# Substitutions in a minibinder against a cyanobacterial GAF domain protein

A single glutamine stands among the many leucines of the helical site studied here, on a GAF domain-containing protein from Cyanophyceae. All structures and outcomes below are computed predictions, and none comes from an experiment.

Target sequence: MTPDLGWQPDTSEDISPSNPQVLVEQLHYYKCLLADLLTVSLSLSSTNDLRTFLESVLATTRKMTASDAGSIYLIDRSAPVHTVCFEVSQNDSQPDRSLVNFAVPLNQDSIVGYVAMTGETLNLSDVRDLPDDAVYQHHKTFDYDIEYHTRSVLAVPMFDSQKRTSGVFQLINRKVQDISITSDNVREITLAYSDLDEKLLKAIASQISLYIERSQLLGQVFPS

Starting binder, 64 residues: SEDDEKVEFLEKYFAEKMKDYPEKSREQIKSYFLTFMRLLRGLGFIKREVTDELFDEFYEKYMQ

Computed backbone of the complex, before any changes:
Amino acid sequence: MTPDLGWQPDTSEDISPSNPQVLVEQLHYYKCLLADLLTVSLSLSSTNDLRTFLESVLATTRKMTASDAGSIYLIDRSAPVHTVCFEVSQNDSQPDRSLVNFAVPLNQDSIVGYVAMTGETLNLSDVRDLPDDAVYQHHKTFDYDIEYHTRSVLAVPMFDSQKRTSGVFQLINRKVQDISITSDNVREITLAYSDLDEKLLKAIASQISLYIERSQLLGQVFPS
Amino acid sequence: SEDDEKVEFLEKYFAEKMKDYPEKSREQIKSYFLTFMRLLRGLGFIKREVTDELFDEFYEKYMQ
């Protein structure tokens, strides 16, 4: 697994001489982090197709966090029953199974619905072992439909300029080995998301929110 | 200051990478720069406010 994720531009005060293999891995990680963040920023500024943009950002974010799967949801309030809709979804273990355009009710019964309704981040080490007072549950319907096994989940809200939730950014199954998730290995190869993973996802979600809102405003000005 | 040194490092890094995109306009580079720096501020690597003035100073110094 990757070493400490704190970025340090000056290494003179942070010398750890005892393990050269760890130092090489840390340097590689920071170089990759900067390159990946640059890739995200190029994507956020350069495309006018929302879905293509979100696919790119999700793919890069999953790479940065070693996430087997992930989804970006947008909240649809246009009908009397509000829903949370899969706008993009990626899964390395089930690459041929897409959840795009599926929707769930906007309520606190699901992890995604809870984040959308409350604006609170959820960082869950195992969705089978939720806090006793959790009002949300992991709904196994999508896992069953695509033959997948969800364990760790990091879900953050996306806020518009008026501080309303406009969507949810979710990562699933941080893993220590680049192999497919199965019922036999999921507990052994998955980890909880770190505090740095959470900060990273929140930062990216904030930039996505700005892009989505700008895209929607342009659509209103130039509706044709 | 330490924050100023981190900002200068990121500016140099960004400028070097923009050599791979010589066809991009100033406004495109501005969008990339502001987004990049805002991501790094959101992660807590820098504390500097990311403004149009910061971009203008960066561009004059490194992209001429």

That glutamine is target Q207. At the start, binder helix 1 lays F9, Y13, F14 and K17 along target L34 and L38, while helix 2 spans from the target helix bearing those leucines to the one bearing Q207. Each variant is made from, and compared with, the incumbent, the best design so far. Substituted positions always belong to the binder.

Variant 1. With Y to M at position 32 and F to H at position 36, computed binding goes down sharply. In helix 2 of the incumbent, Y32 lies against target L42 and S45, and F36 covers target L37 and L38. The variant cannot be placed reliably on the target. A polar histidine plausibly suits those leucines poorly, but either substitution could be responsible.

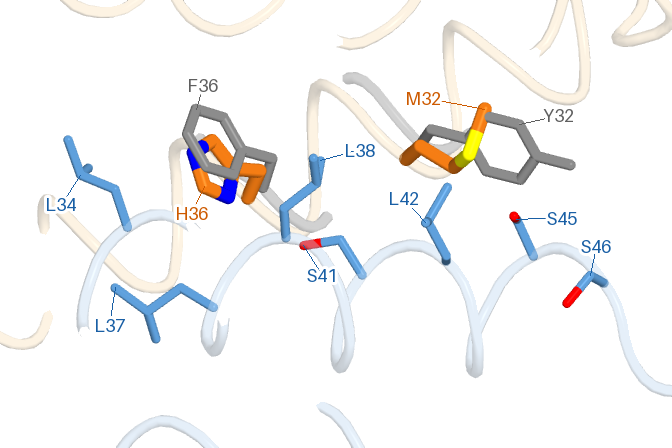
Y to M at position 32 and F to H at position 36 near target L37, L38, L42 and S45, with old side chains gray, new ones orange and target residues blue. In every panel, a dashed line is a polar contact in that particular model; the text goes by what most predictions agree on, which may be fewer bonds.

Variant 2. L to F at position 39 is predicted to be damaging. From helix 2, L39 reaches both target helices, touching L37 and V40 on one and A203, I204 and Q207 on the other. With phenylalanine the binding arrangement becomes uncertain, suggesting that a rigid ring fits this enclosed spot less well.

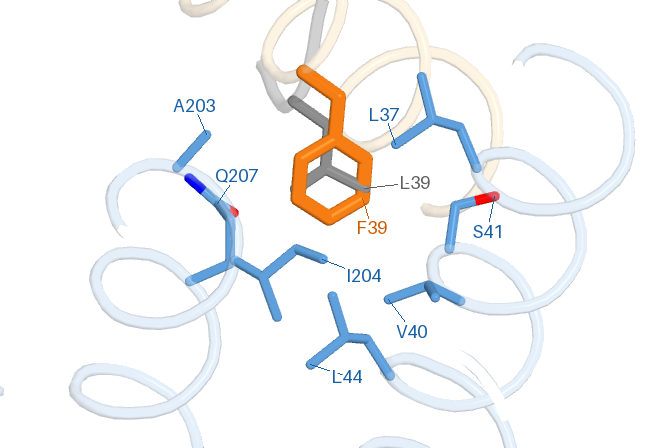
L to F at position 39, among target L37, V40, A203, I204 and Q207.

Variant 3. Y to H at position 13 sends computed binding far down. Y13, in helix 1, rests on target L34 and hydrogen bonds to the backbone of target A35. No dependable complex emerges with histidine, whose smaller, more polar ring may cover the leucine poorly and fall short of the backbone.

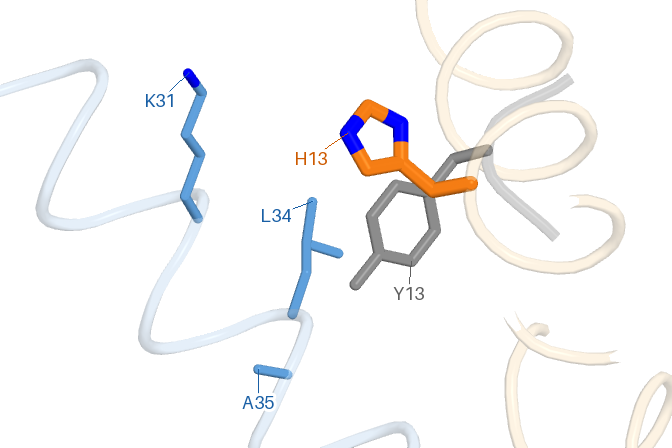
Y to H at position 13, beside target K31, L34 and A35.

Variant 4. Y to R at position 13, together with F to Q at position 45, is predicted to be severely damaging. The pair removes the ring on target L34 and a loop ring that meets target W7, leaving the binder's placement unresolved. Lost hydrophobic contact is a likely cause, though the two effects cannot be separated.

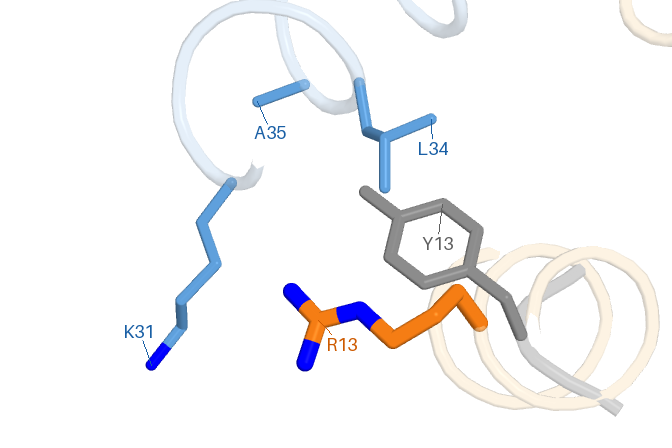
Y to R at position 13, beside target K31, L34 and A35.

Variant 5. With R to N at position 38, computed binding goes up sharply. R38, in helix 2, lies against target Q207, whereas N38 only grazes it. Binder L43 also loses contact with target L37, and binder F45 with target W7, so the contacts do not explain the gain. Perhaps a long, charged side chain is costly to hold here. This variant becomes the incumbent.

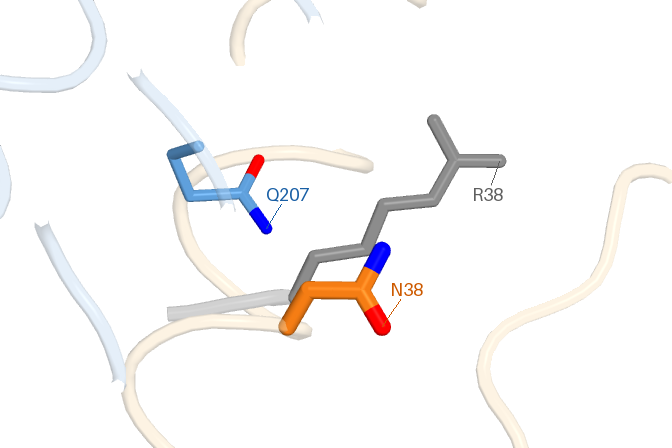
R to N at position 38, next to target Q207.

Variant 6. T to Y at position 35 is predicted to be highly damaging. The compact T35 of helix 2 fits against target S41, L44 and Q207. The tyrosine variant has no trustworthy pose, possibly because its ring needs more room than the meeting helices allow.

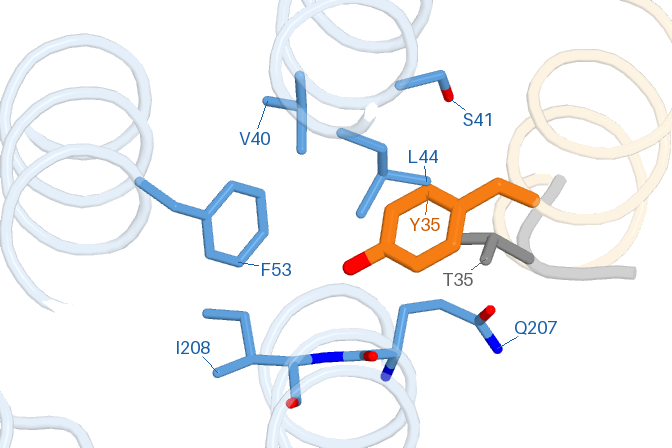
T to Y at position 35, with target S41, L44, F53 and Q207.

Variant 7. After L to M at position 10 and F to T at position 36, computed binding goes down steeply. L10, in helix 1, only brushes target L34, but the incumbent's F36 covers target L34, L37 and L38 and makes a backbone hydrogen bond to target S41. The new complex is too uncertain to read. Losing the ring seems the likelier cause, though neither substitution is tested alone.

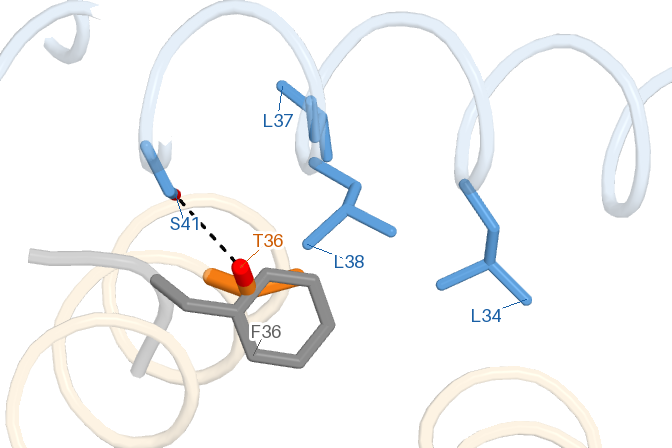
F to T at position 36, facing target L34, L37, L38 and S41.

Variant 8. L to F at position 10 plus S to L at position 31 is predicted to be advantageous. F10 settles onto target L34, which L10 scarcely reaches. In helix 2, S31 hardly meets target L44 and R214, while L31 rests against L44. Binder L43 regains target L37 as binder L40 loses it. Both larger side chains plausibly bury more hydrophobic surface, but their shares are unknown. Both are carried forward.

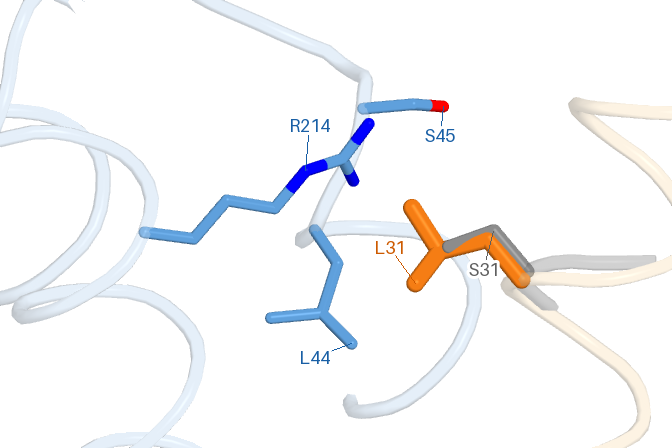
S to L at position 31, near target L44, S45 and R214.

Variant 9. G to K at position 42 takes computed binding far down. G42, late in helix 2, makes only glancing contact with target K199 and A203. The lysine reaches target A203 and S206, and binder L43 adds contact with A203 and a backbone hydrogen bond to K199. These additions may be outweighed by crowding, or by a positive charge near the target's lysines.

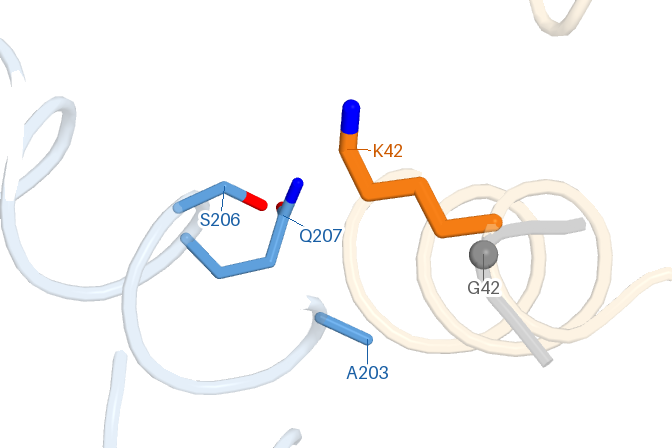
G to K at position 42, with target A203, S206 and Q207.

Variant 10. G to Y at position 42 is predicted to be damaging. Unlike glycine, the ring spreads across target K202, A203 and S206. Binder L43 gains target A203, but binder L39 loses target V40. Since an uncharged residue also fares worse, bulk itself may be unwelcome here.

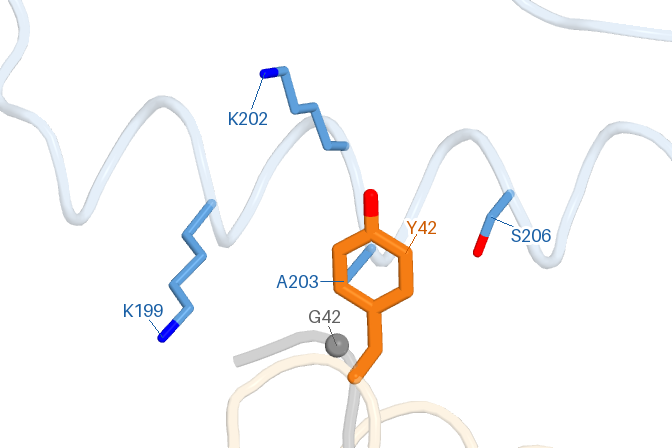
G to Y at position 42, with target K199, K202, A203 and S206.

Variant 11. With Y to V at position 32, computed binding goes up. Y32 contacts target L42 and S45 and hydrogen bonds to the latter. Valine gives up that bond, keeps L42 and adds target S41, while binder L31 now leans on target R214. The smaller side chain may let helix 2 sit more snugly. V32 joins the incumbent.

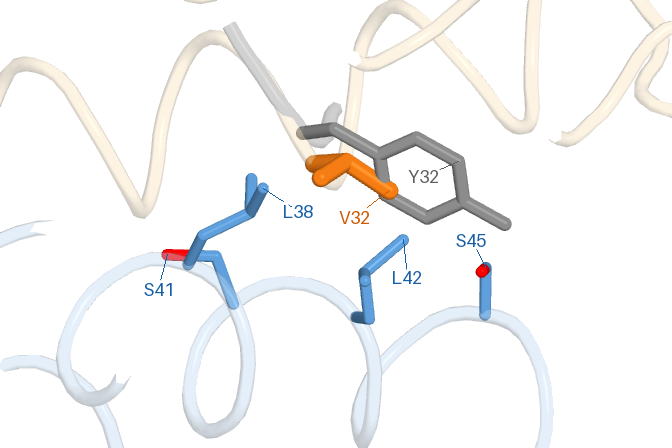
Y to V at position 32, opposite target L38, S41, L42 and S45.

Variant 12. Y to W at position 13 is predicted to be tolerated, with no clear change. Tryptophan keeps the tyrosine's contact with target L34 and extends to target L38. Either large aromatic appears adequate for this surface, and the incumbent keeps Y13.

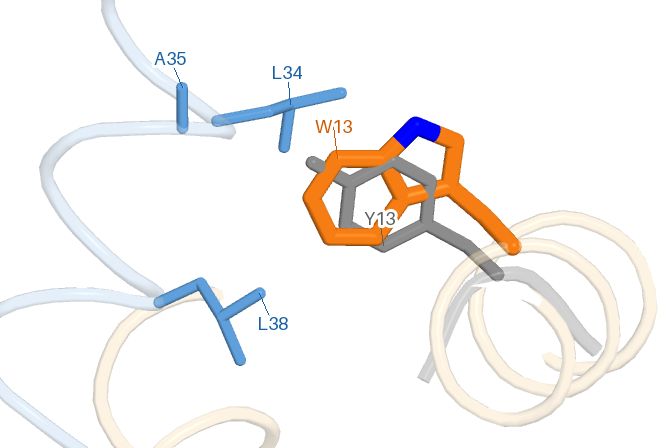
Y to W at position 13, beside target L34, A35 and L38.

Variant 13. T to L at position 35 with G to F at position 42 drives computed binding far down. L35 keeps target Q207 but trades the threonine's contacts with target S41 and L44 for Y211. F42 presses on target K202 and A203, where glycine makes little contact. The binder shifts, and its L39 again loses target V40. Added bulk at either position could be displacing helix 2.

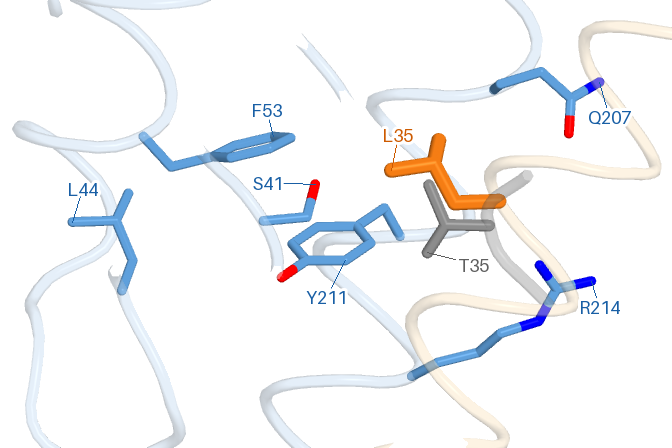
T to L at position 35, among target S41, L44, Q207 and Y211.

Variant 14. F to Y at position 14 leaves computed binding about level. Both rings lie against target L38 from helix 1, so the added hydroxyl seems neither to help nor to interfere. F14 stays.

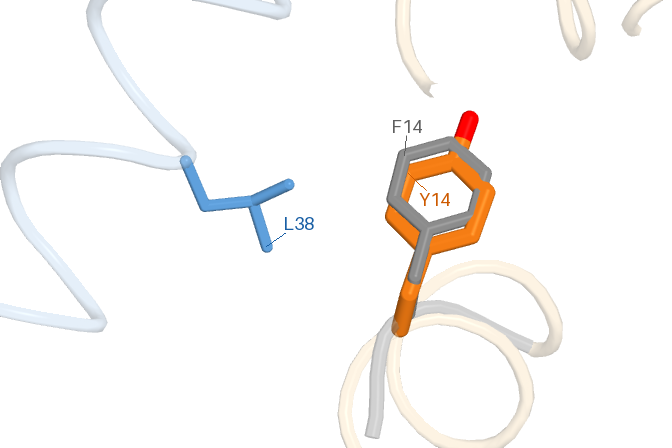
F to Y at position 14, next to target L38.

Variant 15. K to N at position 24 combined with V to L at position 32 is predicted to be strongly damaging. In the incumbent, loop residue K24 hydrogen bonds to target S45, and V32 sits against target S41 and L42. The variant finds no convincing placement. Asparagine may be too short for the bond, leucine may fit poorly, or both.

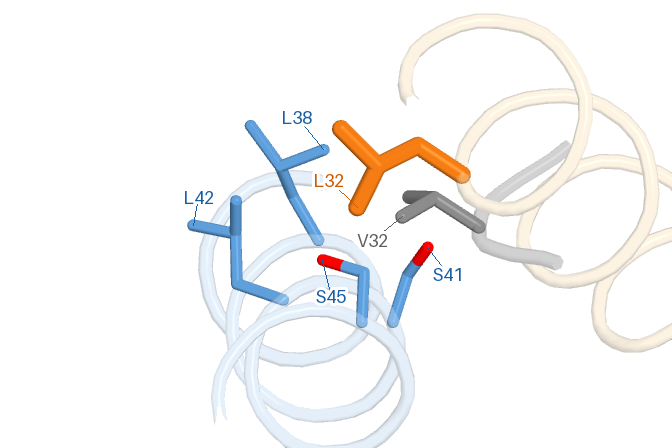
V to L at position 32, opposite target L38, S41, L42 and S45.

Variant 16. With Y to R at position 21, computed binding goes down by a large margin. Both side chains reach target L42 from the binder's loop, although binder L31 loses target R214. The contacts explain little of so large a drop, but a ring may shield the leucine better than a flexible, charged chain. Y21 stays.

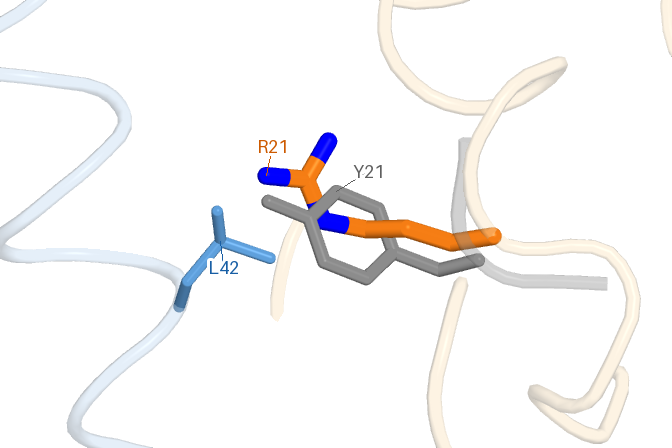
Y to R at position 21, next to target L42.

The best design overall is variant 11, which carries F10, L31, V32 and N38. Its interface is modelled with confidence, and its computed binding is far above that of the start.

Final binder: SEDDEKVEFFEKYFAEKMKDYPEKSREQIKLVFLTFMNLLRGLGFIKREVTDELFDEFYEKYMQ

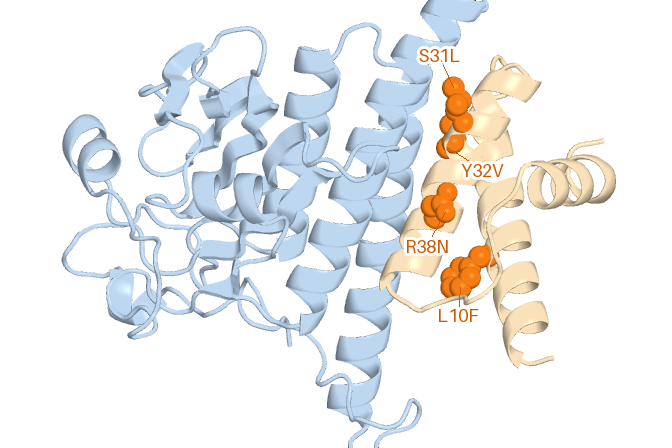
The whole final complex, with the target pale blue, the binder pale orange and side chains that differ from the start as orange spheres.

The predictions favor a binder that covers the target's leucines with aromatic rings: F10 and Y13 (or W13) on L34, F14 (or Y14) on L38, Y21 on L42, and F36 on L37 and L38. Binder L39 and L43 bridge the two target helices, with leucine preferred to phenylalanine at position 39. Around this core, binder K24 hydrogen bonds to target S45, L31 meets target R214, and F45 covers target Y30 and L33.

Elsewhere along helix 2, the predictions favor compact residues: V32, T35, N38 beside target Q207, and G42 opposite target A203. They disfavor bulk at positions 35 and 42, arginine at position 38, and histidine or arginine in place of the rings at positions 13 and 21, respectively. The preferences at positions 10, 24, 31, 36 and 45 are less certain, because they rest on paired substitutions.